Client: The target is a Cyanophyceae response regulator with CheY-like receiver, AAA-type ATPase and DNA-binding domains.

Target sequence, possibly a single domain: MPLILIVDDAQFTRRVICKSLQKQGYITREASNGREAIGLLDEEVPDCILLDLLMPEFDGWDVLTFLKENNYQIPVIVITADIQETSRQHCFELGAKAVINKPPKPDELNNALKKILGCTEENAR

Starting nanobody: EVQLVESGGGLVQAGGSLRLSCVASGIIDLGGLQAWYRQPPGNERDWVATIAKDFTVYADSVKGRFTVSRDNAKNTLYLQMNSLEPEDTATYYCWDHKANIWGQGTLVTVSS

Predicted starting complex, target first:
């Protein structure tokens, strides 16, 4: 069961995403800010991080930069309202595997997770 | 008016060092995210280094040789470049994420 860490300072957003992921069979953990997210990595390494960029004080850019500086290999999907192309490109330079606009559409998020976690899609018929 | 102005470029021998500065004017929050990019002659712009609040990261090609830092009291972002190689020849730009602006660039030429 893949463990997904959801990092977003908005409780409503985290709850909606967590419920959707749990229905898809994922185990979820939540963090309400970047410092809490980094602390949780010391306890248990998730299979993927869903990361909001815009958070007070210790934001998603700090988390991305921390992960890259410390050579973590955890895939990150950025979910953000910041849609400037330069910012999107910079997320990829910092190691993000996908950037999804808020609010995330369930199909878009599920497809990104399947690609990143090695899933399959070659379904079938 | 909000501007970024790079300086400190020039001609240097391989193995040498340079320190680039990027002075921010206007209301730019240097406690946020800034980066250095470079554009080699005839090529596309490449990422060099990023500084966030407490963390810094570097492209593999410059890791261990370049150090990014900033001085909020002077509104200045720095790039210390050591052990320069001819492949480091480029125009260097600083970028501020929040304002989404670039400086005009400063040319660094490394001769063999």

Consultant: Every structure and change in binding discussed here is a computer prediction, not a laboratory measurement.

Client: Numbering sequentially along each chain, does the binder edit T56→R in CDR2 improve recognition of the target?

Consultant: Yes, predicted recognition improves greatly. T56 only grazes target T65 and E69, whereas R56 hydrogen-bonds to E69 through its backbone. Binder W47 also gains packing against target H90, and binder K53 against target F58. The benefit may therefore come from a better-seated loop, perhaps helped by positive charge near an acidic surface. This candidate becomes the template.

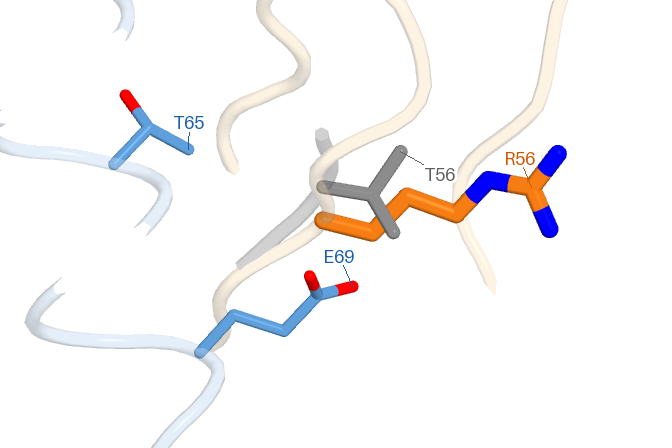
Binder edit T56→R is shown by target T65 and E69, with the old side chain gray, the new one orange and target residues blue. The close-ups each come from a single predicted structure, whose polar contacts are dashed; the text follows the consensus of the predictions, so the two can differ.

Client: Does G31→L in CDR1 bring stronger binding than the template's?

Consultant: No, modelled binding weakens sharply. G31 lightly brushes target D62, and leucine finds no lasting contact. Glycine allows backbone shapes that leucine resists, so the edit may disturb the loop for nothing in return.

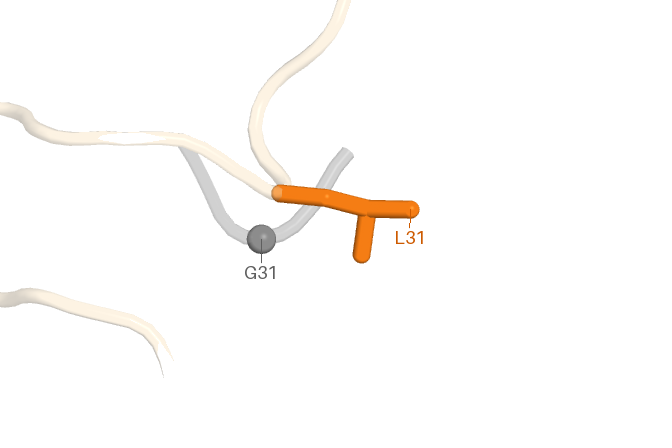
Binder edit G31→L is shown with the old binder overlaid on the new pose.

Client: Is F55→M in CDR2 likely to harm binding?

Consultant: No, it is predicted to be beneficial. Methionine lies against the same target residues as phenylalanine: F58, D62, T65, F66 and E69. Elsewhere, binder H97 loses a hydrogen bond to target D82. These contacts don't explain the gain, though a flexible hydrophobic chain may fit the patch better than a rigid ring. M55 joins R56 in the template.

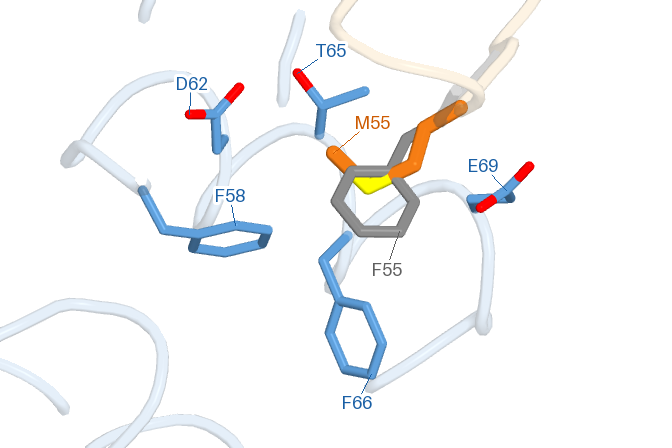
Binder edit F55→M is shown among target F58, D62, T65, F66 and E69.

Client: I only have budget for candidates that improve binding. Does V57→L in CDR2 qualify?

Consultant: It doesn't; expected binding goes far down. V57 rests against T65, K68 and E69 on a target helix. With leucine, the binder has no reliable placement, which suggests that the longer side chain doesn't fit there.

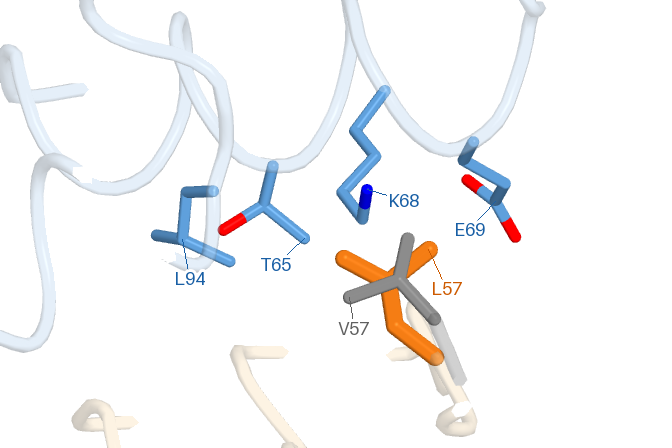
Binder edit V57→L is shown by target T65, K68, E69 and L94.

Client: Does W95→L in CDR3 confer better recognition?

Consultant: No, computed recognition becomes much worse. W95 covers target T86, S87 and H90, while leucine holds no stable contact. Binder Y37 and W47 also lose their hold on target H90, although binder H97 gains packing with target S87. The broad indole ring seems to support a whole cluster of contacts.

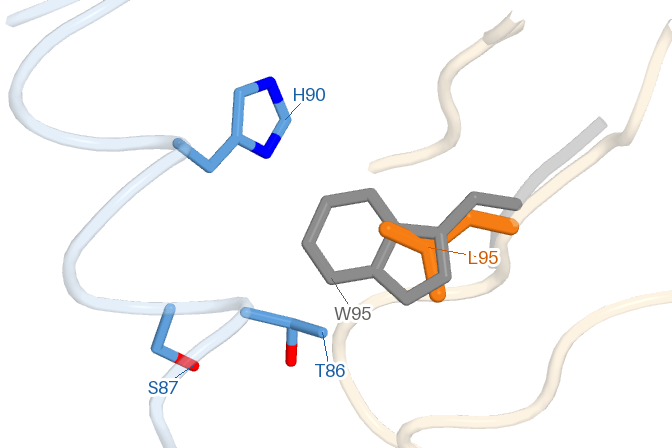
Binder edit W95→L is shown by target T86, S87 and H90.

Client: Does T50→R in CDR2 make binding stronger than the template's?

Consultant: No, predicted binding is far weaker. T50 hydrogen-bonds to target H90 and nestles against both H90 and L94. The arginine candidate yields no trustworthy pose, plausibly because a long, charged chain cannot occupy a space suited to threonine.

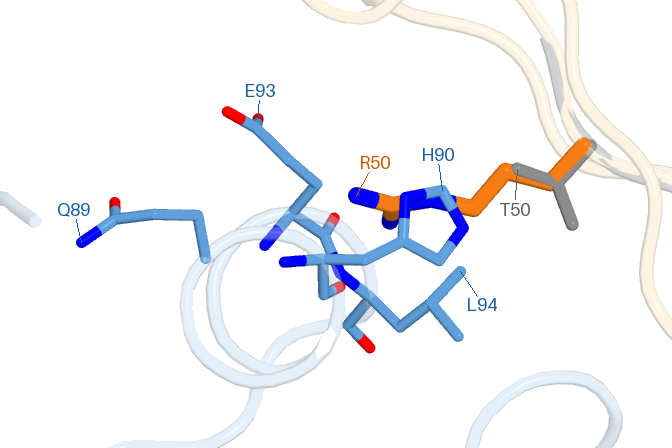
Binder edit T50→R is overlaid on the earlier pose, by target Q89, H90, E93 and L94.

Client: Is V57→T likely to be harmful?

Consultant: Yes, it is predicted to be very harmful. Threonine keeps valine's packing with target T65 and E69 and adds a hydrogen bond to E69, but loses target K68. Other contacts shift: binder A52 moves from target T65 to D62, binder D54 forms a salt bridge with target R35, and binder L33 and W47 leave target H90. Since threonine is nearly valine's shape, its polarity is the likely problem, and the new polar bonds apparently don't repay the lost packing.

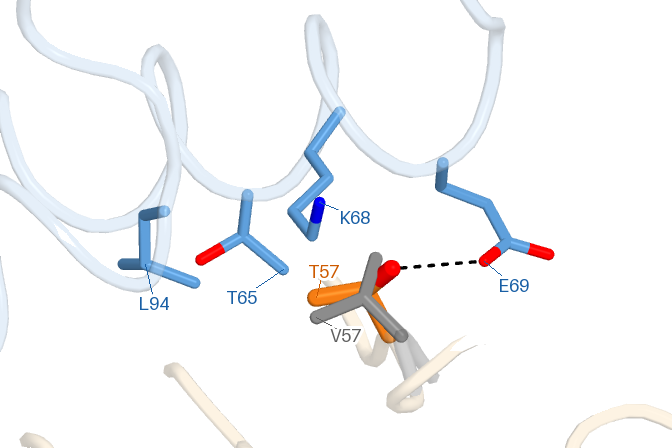
Binder edit V57→T is shown by target T65, K68, E69 and L94.

Client: Does Y58→R in CDR2 earn a place in my budget?

Consultant: It doesn't; modelled binding is essentially flat. Tyrosine and arginine both merely skim target K68, so this position probably contributes little. The template keeps Y58.

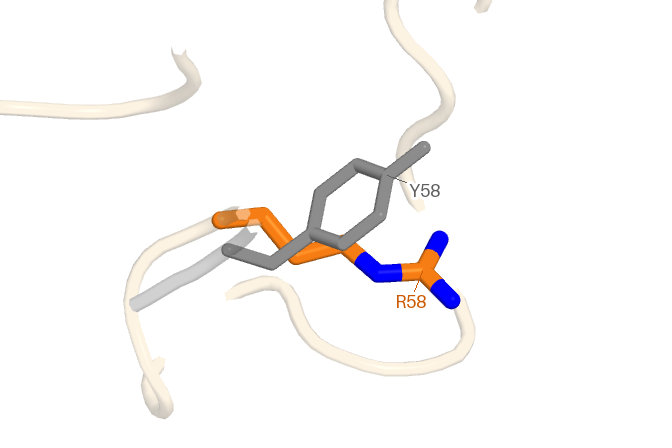
Binder edit Y58→R is shown with no target residue near enough to draw.

Client: Does K53→E in CDR2 improve recognition?

Consultant: No, predicted recognition worsens greatly. K53 hydrogen-bonds to the backbone of target E57 and forms a salt bridge with target D62. Glutamate loses both and puts a negative charge beside D62, likely turning attraction into repulsion.

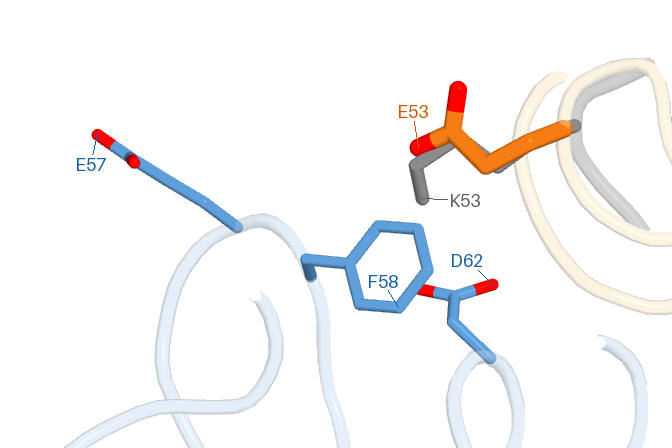
Binder edit K53→E is shown by target E57, F58 and D62.

Client: Does V57→I give stronger binding than the template has?

Consultant: No, expected binding weakens severely. Valine's fit against target T65, K68 and E69 gives way to a complex too uncertain to interpret. Isoleucine keeps valine's branching and hydrophobicity, so even one extra carbon appears too much. Alongside leucine and threonine, this suggests the position needs something both small and nonpolar.

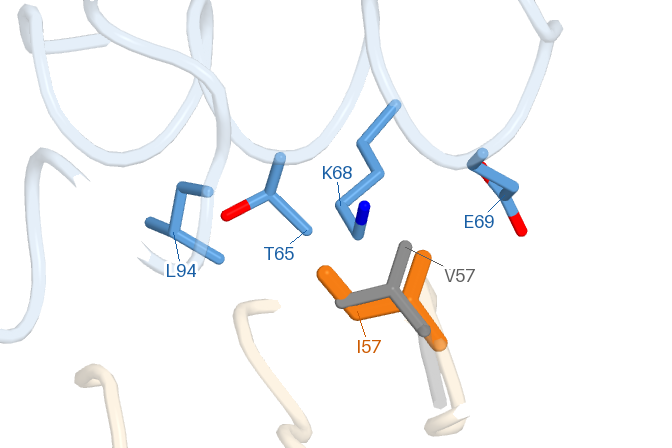
Binder edit V57→I is shown by target T65, K68, E69 and L94.

Client: Is L33→A in CDR1 likely to hurt binding?

Consultant: Yes, the predicted harm is large. L33 touches both target W61 and H90, and alanine keeps steady contact with neither. Shortening the side chain probably leaves a gap beside those two rings.

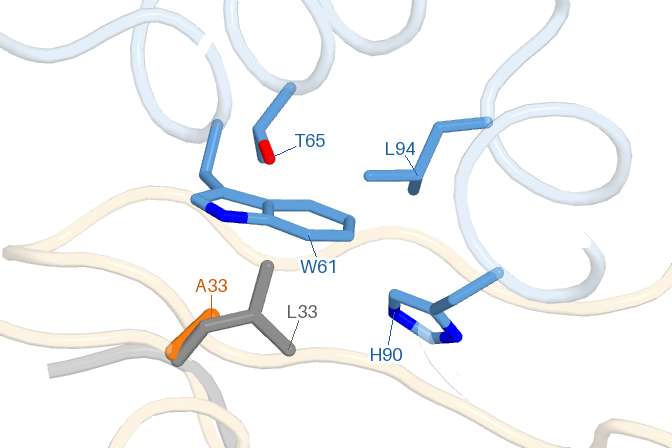
Binder edit L33→A is shown by target W61, T65, H90 and L94.

Client: Does H97→L in CDR3 qualify for my budget?

Consultant: It qualifies; computed binding goes up. H97 leans on target W61 and hydrogen-bonds to W61 and S87, while leucine keeps only the W61 packing. Burying a polar group costs its bonds to water, so histidine's hydrogen bonds may be worth less than a nonpolar surface against tryptophan. The template now carries L97 with M55 and R56.

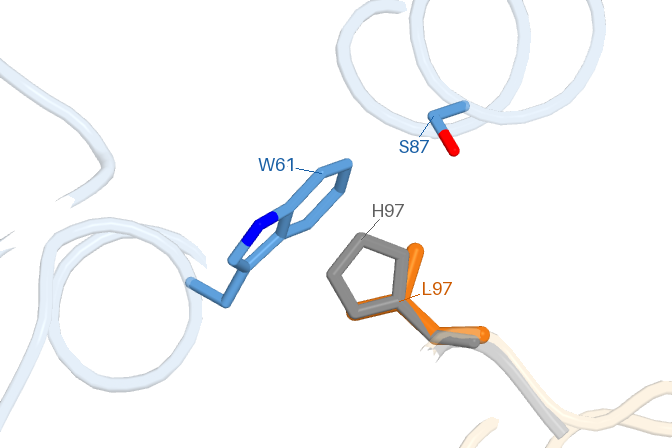
Binder edit H97→L is shown by target W61 and S87.

Client: Does D54→H in CDR2 confer improved recognition?

Consultant: No, modelled recognition is much poorer. D54 scarcely reaches target E69, whereas histidine packs against target F58 and D62 and hydrogen-bonds to D62. Binder K53 gains bonds to target D59 and D62 but loses the one to the E57 backbone. Binder T50 also parts from target L94, and binder A52 from target T65. The new contacts seem to pull the loop out of a better arrangement.

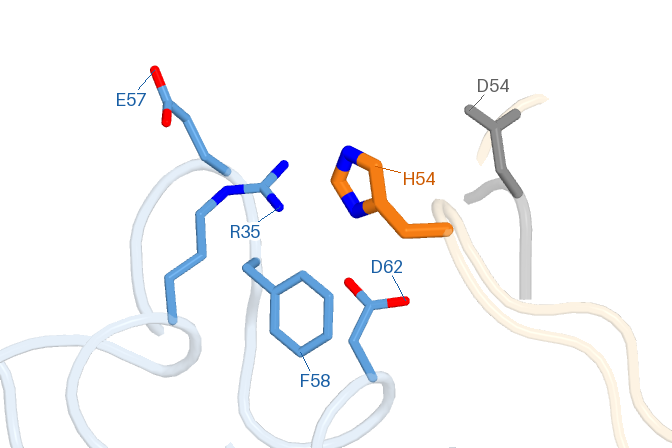
Binder edit D54→H is shown by target R35, E57, F58 and D62, with the old binder overlaid on the new pose.

Client: Does M55→Y strengthen binding over the template?

Consultant: No, predicted binding falls steeply. Tyrosine keeps methionine's contacts with target F58, T65, F66 and E69 but loses D62. A stiff ring may fit this patch less well, and the hydroxyl could add a further cost in space or burial.

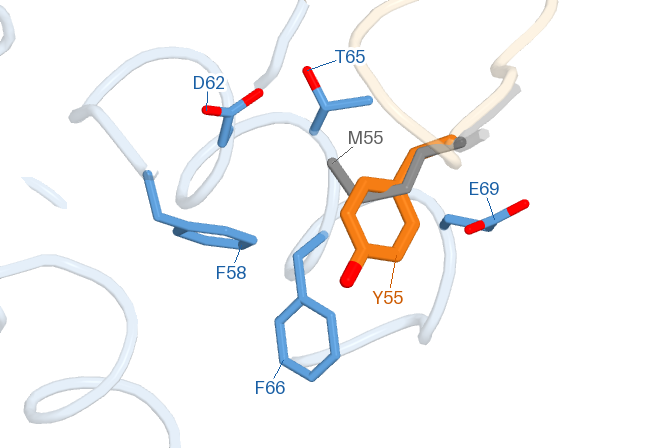
Binder edit M55→Y is shown among target F58, D62, T65, F66 and E69.

Client: Is A35→N in CDR1 likely to be harmful?

Consultant: Yes, it is expected to be highly damaging. A35 has only glancing contact with target H90, and with asparagine no dependable pose emerges. A larger, polar side chain may crowd the binder residues that surround H90.

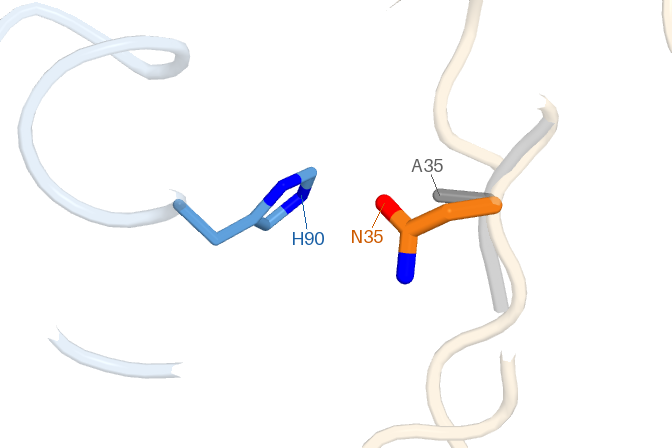
Binder edit A35→N is overlaid on the earlier pose, by target H90.

Client: Is M55→F, restoring the starting residue, worth my budget?

Consultant: It isn't; predicted binding goes down. Phenylalanine still meets target F58, T65, F66 and E69 but now lacks methionine's contact with D62. That loss can't be the whole reason, since methionine is also favored in the earlier comparison, where both touch D62. Flexibility remains a plausible explanation.

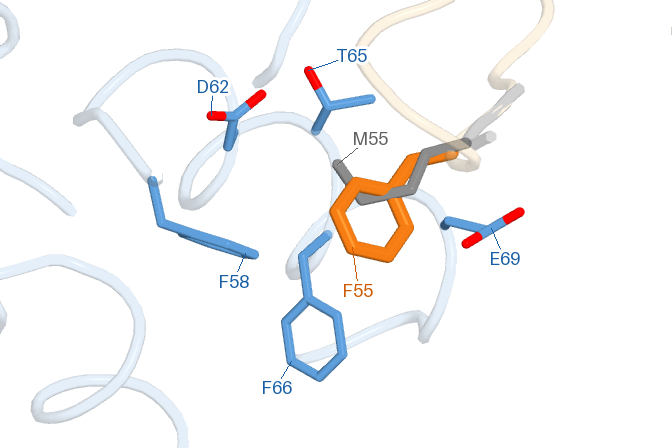
Binder edit M55→F is shown among target F58, D62, T65, F66 and E69.

Client: Does T50→Y improve recognition of the target?

Consultant: No, computed recognition deteriorates badly. Where threonine hydrogen-bonds to target H90 and contacts L94, tyrosine leaves the binder without a credible docking position. Tyrosine and arginine differ in chemistry but share bulk, so size is the likeliest cause. The template keeps T50.

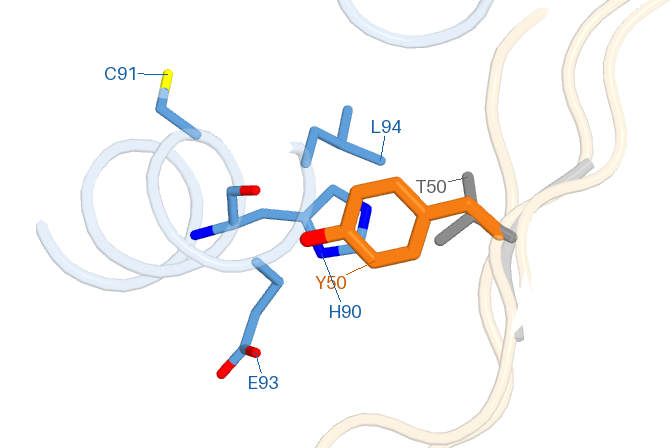
Binder edit T50→Y is overlaid on the earlier pose, by target H90, C91, E93 and L94.

Client: Which design is best overall?

Consultant: The template carrying F55→M, T56→R and H97→L. Its predicted binding is far better than the starting nanobody's, and its interface is modelled with confidence.

Final sequence: EVQLVESGGGLVQAGGSLRLSCVASGIIDLGGLQAWYRQPPGNERDWVATIAKDMRVYADSVKGRFTVSRDNAKNTLYLQMNSLEPEDTATYYCWDLKANIWGQGTLVTVSS

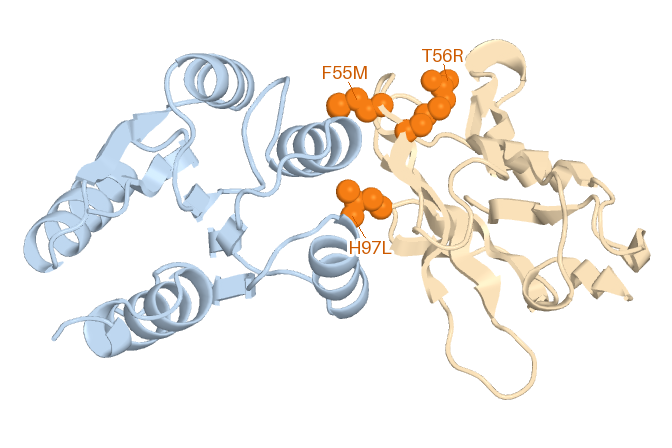
The whole final complex shows the target in pale blue and the binder in pale orange, with side chains that differ from the start as orange spheres.

Client: What does this target want from a binder?

Consultant: The predictions favor close packing on two helical patches. Along target W61 to E69 and the preceding loop, they favor flexible, hydrophobic methionine over an aromatic ring at binder position 55, and small, nonpolar valine at 57. They also favor positive binder K53 facing target D62, arginine at binder 56 with its backbone bonded to target E69, and leucines at binder 33 and 97 against target W61.

Around target H90, they favor the broad ring of binder W95 and the compact, hydrogen-bonding T50, supported by framework Y37 and W47. Binder N100 adds a hydrogen bond to target Q84, though no edit probes those last three positions.

They disfavor extra bulk at binder 35, 50 and 57, polarity at 57, negative charge at 53, and smaller side chains at 33 and 95. They also favor keeping binder G31 and D54: a residue that hardly meets the target can still matter, and new contacts help little if they displace better ones.